# Mutating a nanobody against a Spo0A homolog

The target is a stage 0 sporulation protein A homolog from Desulfosporosinus, possibly a single domain of it: MPSELILVVDDNAGIRGLLKEVLESKGYKVEIAQNGKEAIEKFHKCVPSVVLLDSRMPGMNGVKVAEILKAVSPELPIIMISSYSEQRDIKIAQEKGFVSYSLTKPFDINEINKLLHTFLFHEVD

The starting nanobody is: QVQLVESGGGLVQAGGSLRLSCAASGYIDSADAVGWYRQAPGKERELVAGIFEDEEFYYYADSVKGRFTISRDNAKNTVYLQMNSLKPEDTAVYYCAAWGDDDDDVQYWGQGTQVTVSS

The two are predicted to dock like this:
Amino acid sequence: MPSELILVVDDNAGIRGLLKEVLESKGYKVEIAQNGKEAIEKFHKCVPSVVLLDSRMPGMNGVKVAEILKAVSPELPIIMISSYSEQRDIKIAQEKGFVSYSLTKPFDINEINKLLHTFLFHEVD
Amino acid sequence: QVQLVESGGGLVQAGGSLRLSCAASGYIDSADAVGWYRQAPGKERELVAGIFEDEEFYYYADSVKGRFTISRDNAKNTVYLQMNSLKPEDTAVYYCAAWGDDDDDVQYWGQGTQVTVSS
Repeated sequence: MPSELILVVDDNAGIRGLLKEVLESKGYKVEIAQNGKEAIEKFHKCVPSVVLLDSRMPGMNGVKVAEILKAVSPELPIIMISSYSEQRDIKIAQEKGFVSYSLTKPFDINEINKLLHTFLFHEVD
Repeated sequence: QVQLVESGGGLVQAGGSLRLSCAASGYIDSADAVGWYRQAPGKERELVAGIFEDEEFYYYADSVKGRFTISRDNAKNTVYLQMNSLKPEDTAVYYCAAWGDDDDDVQYWGQGTQVTVSS
């Protein structure tokens, strides 16, 4: 299978680094963005197949980023990473079609690989 | 500047257990990712286990899942790798690693500790 490009958006360097390391070990290509502005810029530059998006970031929050990206690319899978306290806001964003799936902390990073297979290859685990 | 020092390696029979420790000589923010890599002779270094944000994110390689447990004691500024049910293929040099605030790559590496599992 050709490798797919994943855009990882998180303001924390440790999270970006760990996610990039794990996803690349699974054969994905990974681009990173540390904020919403950079995410939008890189989206236009590299056209990712899936976006992993932190819900809370300084400046533009993840739901707003998701809304902007979905306006340009309605079929783009956006997987939101969120805390338990954010579940209500994320559910609203899902109902509006901005967010494709939500992972609530704490979670095993290997769950992301299963989700990527579902969205990219339509495979059943 | 952070210095990482591994300990707890050694020679053990298959099926045995070891606990690796990684002491940090500087401050590691609880939000930073920390992990354990290993490198067997003639092979590339591989990520074995990782942990971030006081256990909110975790990773284990498939080859060690269910046998190894990573943990963190912020009060002691120490990271542990509990290794159970050891197999000869776990033989490697084990490195402690930490990813820092302003870098998307591993910022600090330990010197490594040898683990040898005999059949």

The site on the target includes a helical stretch from Ala13 to Lys26 and a loop from Lys105 to Asp108, which leads into helical Ile109 and Asn110. All structures here, and all verdicts on whether binding rises, falls or holds, come from computation rather than measurement.

Each candidate is built on the template, the best design so far, and compared with it. Mutations are always in the binder, and numbering runs sequentially along each chain, not by an antibody scheme.

## 1. Phe52Trp/Gly100Arg

This candidate enlarges an aromatic in CDR2 and adds a positive charge to CDR3. The starting design has no reliable placement on the target, so neither old residue has contacts to report. Introducing the pair lowers predicted affinity. The binder still finds no convincing pose, and the loss cannot be assigned to either mutation.

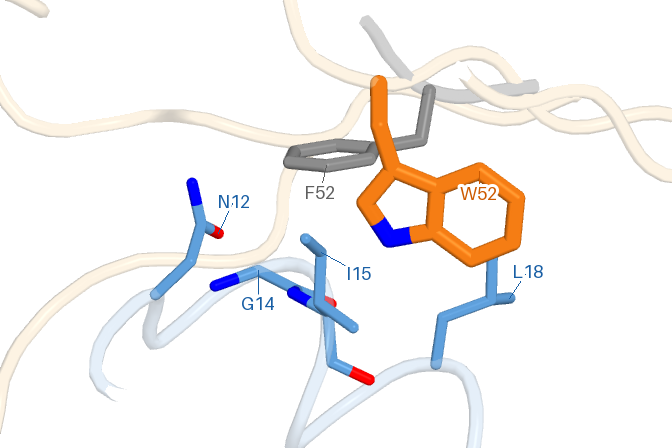
Phe52Trp with target Asn12, Gly14, Ile15 and Leu18; in close-ups the old side chain is gray, the new one orange and the target blue. Each close-up shows one of several predicted models, with close polar atoms joined by dashes; the discussion ignores those that don't recur across predictions.

## 2. Tyr58Asp

A CDR2 aromatic, also without assignable contacts, becomes a short acid. The Tyr58Asp variant should bind less tightly than the template. Its placement remains uncertain, so there is no structural explanation to offer.

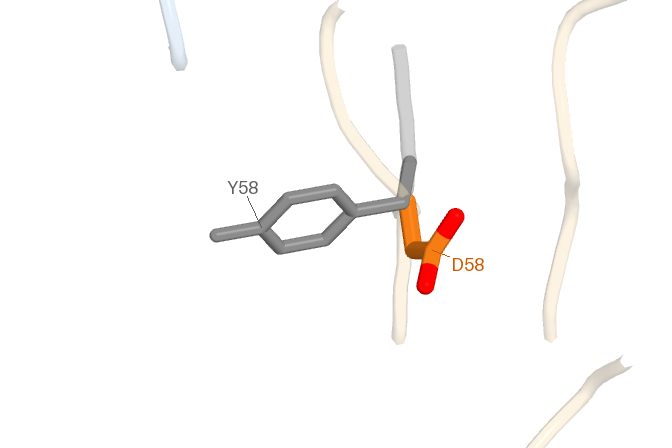
Tyr58Asp, with the old binder laid onto the new pose and no target residue close enough to draw.

## 3. Phe52Val

The CDR2 phenylalanine of the undocked starting design shrinks to a branched aliphatic residue. With Phe52Val in place, predicted binding is far stronger, and this becomes the template. A definite pose emerges, with Val52 against target Gly14, Ile15 and Leu18. A ring was probably too bulky to let CDR2 settle onto this helix, which would also fit the tryptophan result.

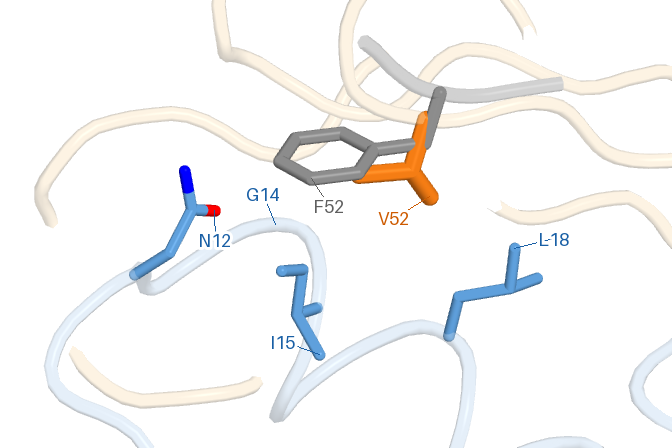
Phe52Val with target Asn12, Gly14, Ile15 and Leu18.

## 4. Gly50Thr

Gly50, in CDR2, only grazes target Leu18. Introducing threonine lowers predicted affinity. Thr50 does pack against Leu18, but binder Val52 loses Gly14 and Leu18, and binder Tyr58 loses a backbone hydrogen bond to target Phe107. The added side chain seems to wedge its neighbors away.

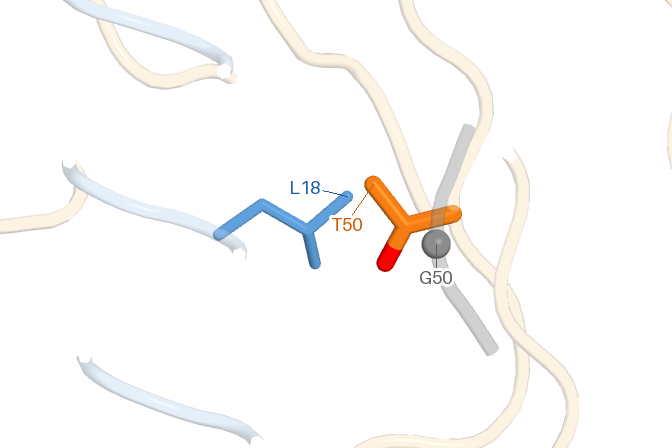
Gly50Thr with target Leu18.

## 5. Glu56Ser

Glu56, in CDR2, packs against target Lys105, forms a salt bridge with it and makes a backbone hydrogen bond to Phe107. The Glu56Ser variant should bind about as well as the template, which is retained. Serine keeps the packing and the backbone bond. The salt bridge therefore looks dispensable, as exposed ion pairs often are.

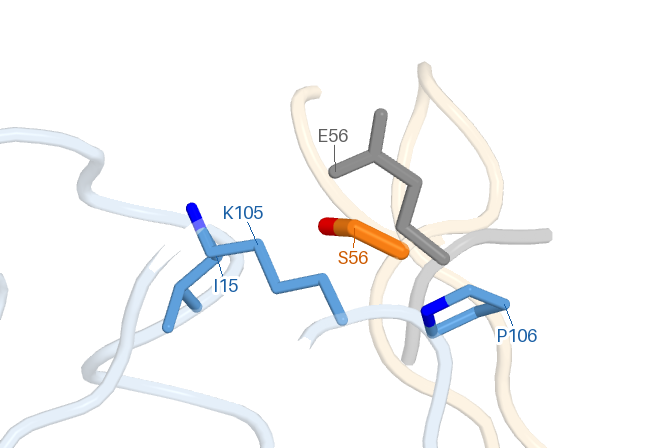
Glu56Ser with target Ile15, Lys105 and Pro106.

## 6. Asp104Met

Asp104, in CDR3, lies against target Lys20 and forms a salt bridge with it. With methionine in place, predicted binding is about the same, and the template stays. Met104 finds no stable partner, while in CDR2 Glu55 picks up a salt bridge to target Lys105 as Glu53 loses its own. The Lys20 pairing apparently adds little, or the rearrangement compensates for it.

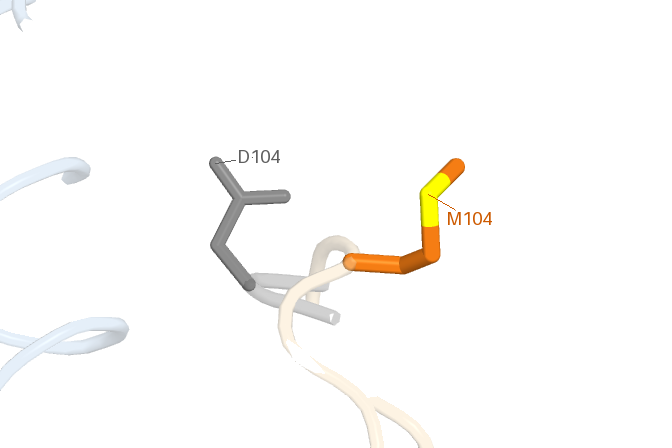
Asp104Met, with the old binder laid onto the new pose and no target residue within drawing range.

## 7. Tyr59Ser/Asp104Gly

Tyr59, in CDR2, covers target Val22, Ile109 and Asn110, while Asp104 pairs with Lys20. Introducing both mutations leaves predicted affinity about level, so neither is kept. Ser59 reaches only Ile109, and Gly104 merely brushes the target. However, target Lys20 gains a salt bridge from binder Asp105 and a hydrogen bond from the backbone of binder Asp103. The acidic CDR3 seems to have spare partners, which may mask a cost at position 59.

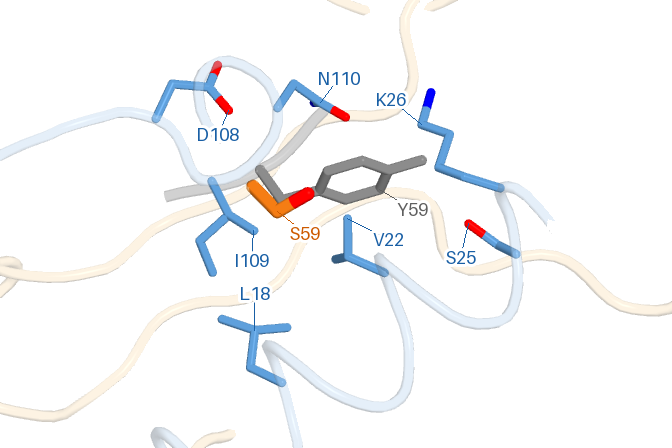
Tyr59Ser with target Leu18, Val22, Ser25, Lys26, Asp108, Ile109 and Asn110.

## 8. Glu55Ile

Glu55, in CDR2, makes only glancing contact with target Pro106. The Glu55Ile variant should bind less tightly than the template. Ile55 packs on target Ile15, while binder Val52 loses Leu18 and binder Glu53 loses its bonds to Asn12 and Lys105. Similar losses occur in neutral candidates, so they explain little. Perhaps it matters that isoleucine cannot take over the pairing with Lys105.

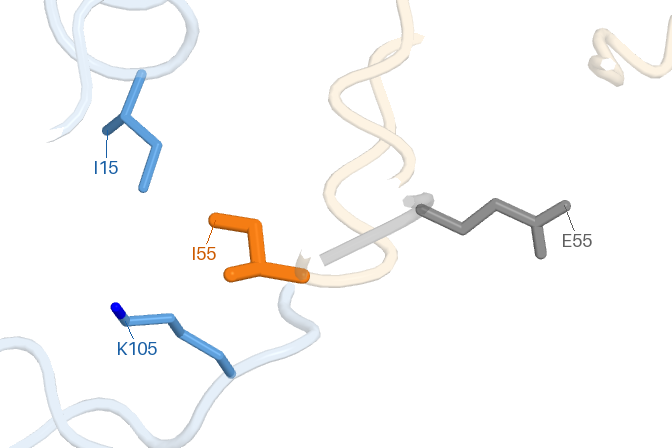
Glu55Ile with target Ile15 and Lys105, the old binder laid onto the new pose.

## 9. Glu53Asp/Tyr59Glu

Glu53, in CDR2, hydrogen-bonds to target Asn12, packs on Ile15 and pairs with Lys105. Tyr59 rests on Val22, Ile109 and Asn110. With Glu53Asp/Tyr59Glu in place, predicted binding is far weaker, and no dependable pose remains. A carboxylate beside Val22 and Ile109 would be costly to strip of water, but the shortened acid at 53 could also contribute.

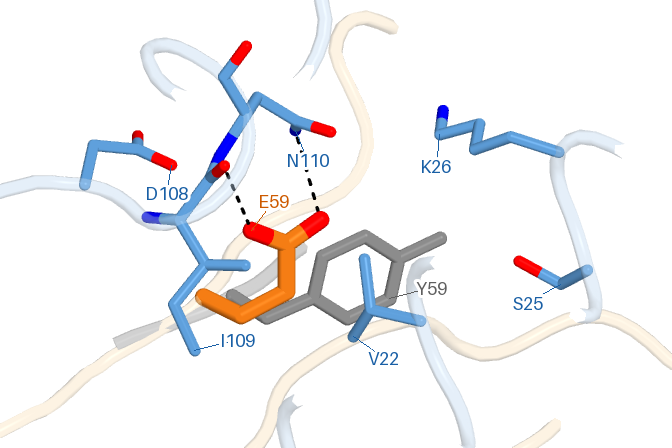
Tyr59Glu with target Val22, Ser25, Lys26, Asp108, Ile109 and Asn110.

## 10. Phe57Tyr/Tyr58Pro

Phe57, in CDR2, nestles among target Ile15, Ile81, Lys105, Phe107 and Ile109. Tyr58 packs on Phe107 and Asp108 and makes backbone hydrogen bonds with Phe107 and Ile109. Introducing the two mutations sharply lowers predicted affinity, and the pose is lost. Proline has no amide hydrogen to donate, and tyrosine brings a hydroxyl into a largely nonpolar pocket. Either could be responsible.

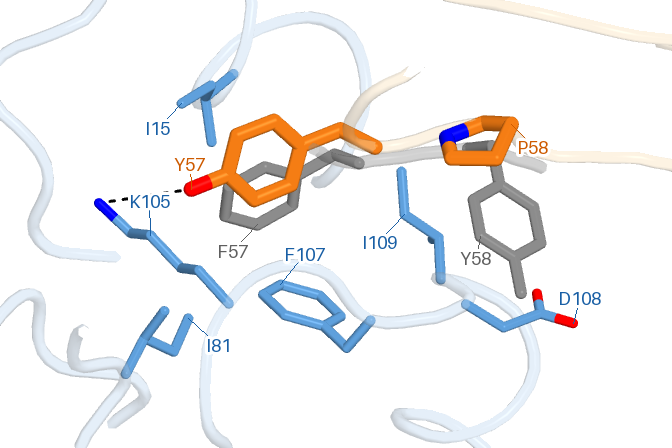
Phe57Tyr/Tyr58Pro with target Ile15, Ile81, Lys105, Phe107, Asp108 and Ile109.

## 11. Glu56Ile/Tyr58Lys

Both old residues bond to the target's backbone, with Glu56 also engaging Lys105 and Tyr58 lying on Phe107 and Asp108. The double variant should bind less tightly than the template. Ile56 retains only packing on Lys105, and Lys58 scarcely reaches Phe107. Their backbone bonds disappear, as does the one from binder Tyr60 to target Asn110. The segment seems to peel away, though neither mutation is tested alone.

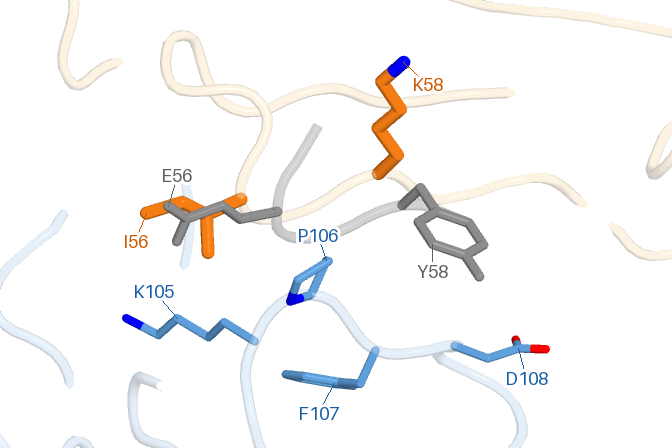
Glu56Ile/Tyr58Lys with target Lys105, Pro106, Phe107 and Asp108.

## 12. Tyr59Phe

This mutation removes the hydroxyl from the ring that covers target Val22, Ile109 and Asn110. With Tyr59Phe in place, predicted binding is about the same, and the template is unchanged. Phe59 touches the same residues, suggesting that the hydroxyl contributes little.

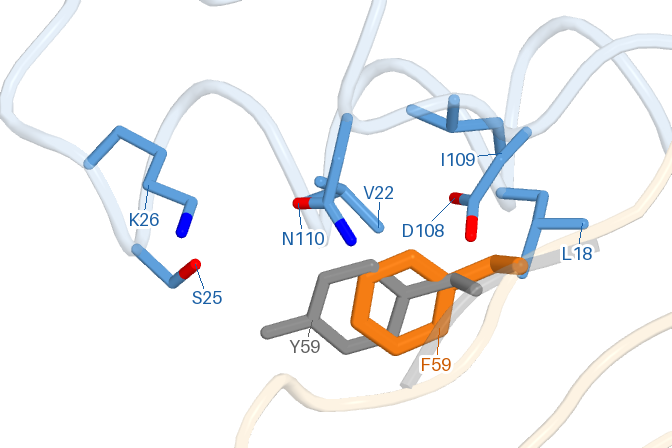
Tyr59Phe with target Leu18, Val22, Ser25, Lys26, Asp108, Ile109 and Asn110.

## 13. Gly50Asp/Asp101Arg

Gly50 sits just within reach of target Leu18, and Asp101, in CDR3, skims Ala13. Introducing Gly50Asp/Asp101Arg greatly lowers predicted affinity, leaving no credible pose. Aspartate would put charge against a leucine where threonine already seemed crowded, but the CDR3 charge reversal may share the blame.

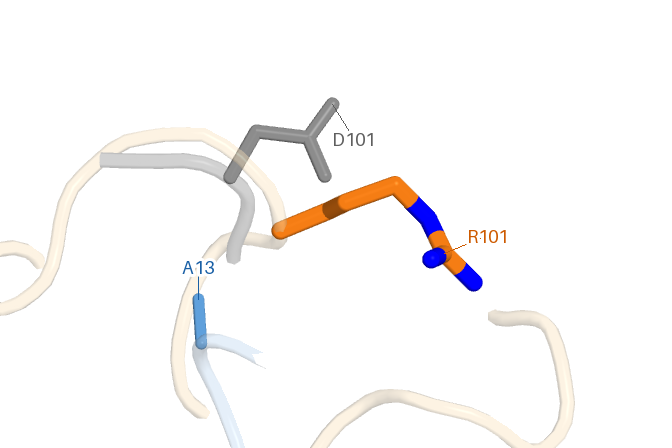
Asp101Arg with target Ala13.

## 14. Ala33Val

Ala33, in CDR1, packs on target Gly14. The Ala33Val variant should bind less tightly than the template. Valine keeps that contact, but binder Val52 loses Gly14, and binder Ala31 and Glu53 lose their hydrogen bonds to target Asn12. A helical glycine permits close approach, and the extra methyl groups probably hold the binder off.

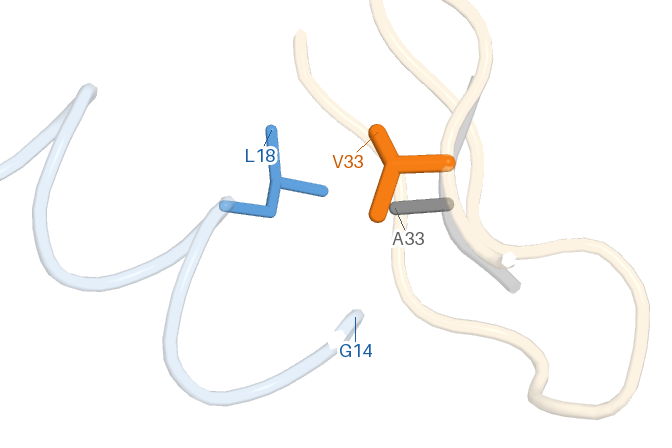
Ala33Val with target Gly14 and Leu18.

## 15. Asp32Ala/Glu56Asn

Asp32, in CDR1, has no persistent target contact, whereas Glu56 engages Lys105 and the backbone of Phe107. With both mutations in place, predicted binding is stronger, and this becomes the template. Ala32 lightly touches target Gly14, and Asn56 packs on Pro106. Binder Glu55 now lies on Ile15 and pairs with Lys105 in place of Glu53, while positions 56 and 58 lose their backbone bonds to Phe107. These contacts do not clearly explain the gain. Shedding two negative charges near an acidic target may help, but neither mutation can be credited alone.

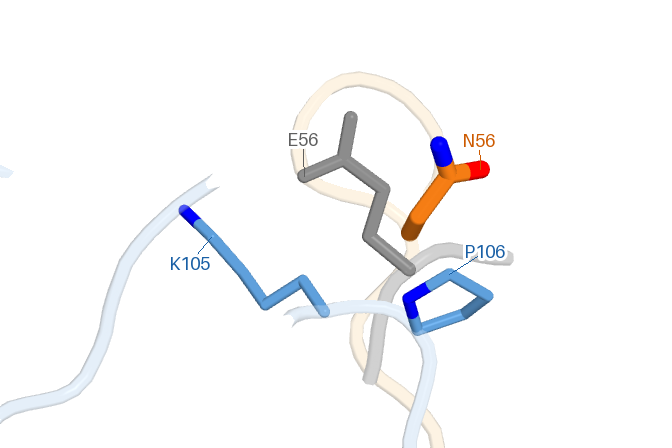
Glu56Asn with target Lys105 and Pro106.

## 16. Phe57Ile

In the new template, Phe57 contacts target Ile15, Leu18, Leu19, Lys105, Phe107 and Ile109. Introducing isoleucine raises predicted affinity substantially, and the mutation is kept. Ile57 gives up the leucines, and binder Tyr58 and Lys65 lose polar contacts with target Asp108. Yet binder Asn56 and Tyr58 both regain backbone bonds to Phe107. The smaller, branched side chain probably fills the pocket while letting the two backbones close together.

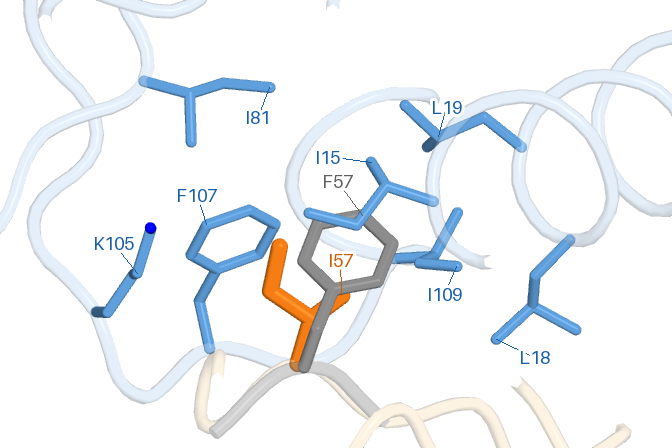
Phe57Ile with target Ile15, Leu18, Leu19, Ile81, Lys105, Phe107 and Ile109.

## What the target asks of a binder

The best design carries Asp32Ala/Phe52Val/Glu56Asn/Phe57Ile. It has a confidently modelled interface and is predicted to bind far better than the start: QVQLVESGGGLVQAGGSLRLSCAASGYIDSAAAVGWYRQAPGKERELVAGIVEDENIYYYADSVKGRFTISRDNAKNTVYLQMNSLKPEDTAVYYCAAWGDDDDDVQYWGQGTQVTVSS

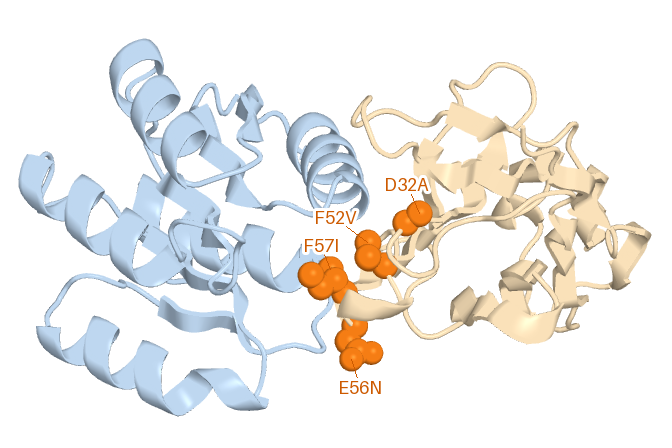
The final complex, with the target pale blue, the binder pale orange and side chains that differ from the start as orange spheres.

The predictions favor an interface carried by CDR2, with compact hydrophobic side chains: valine at 52 against target Ile15, and isoleucine at 57 among Ile15, Lys105, Phe107 and Ile109. Binder Asn56, Tyr58 and Tyr60 use their backbones to hydrogen-bond along target Phe107, Ile109 and Asn110. Tyrosine is best left at 58, while either tyrosine or phenylalanine suits 59.

Facing the target helix, the predictions favor glycine at 50 and alanine at 33. Binder Trp99, on target Gly17, Leu18 and Glu21, and framework Tyr37, hydrogen-bonded to Glu21, complete this face, though neither was varied. The acids at 56 and 104 appear replaceable, whereas Glu55, the final partner of target Lys105, seems worth keeping.

The predictions argue against rings at 52 and 57 and added bulk at 33 or 50. Less certainly, since these came in pairs, they also disfavor proline at 58 and acids at 50 or 59.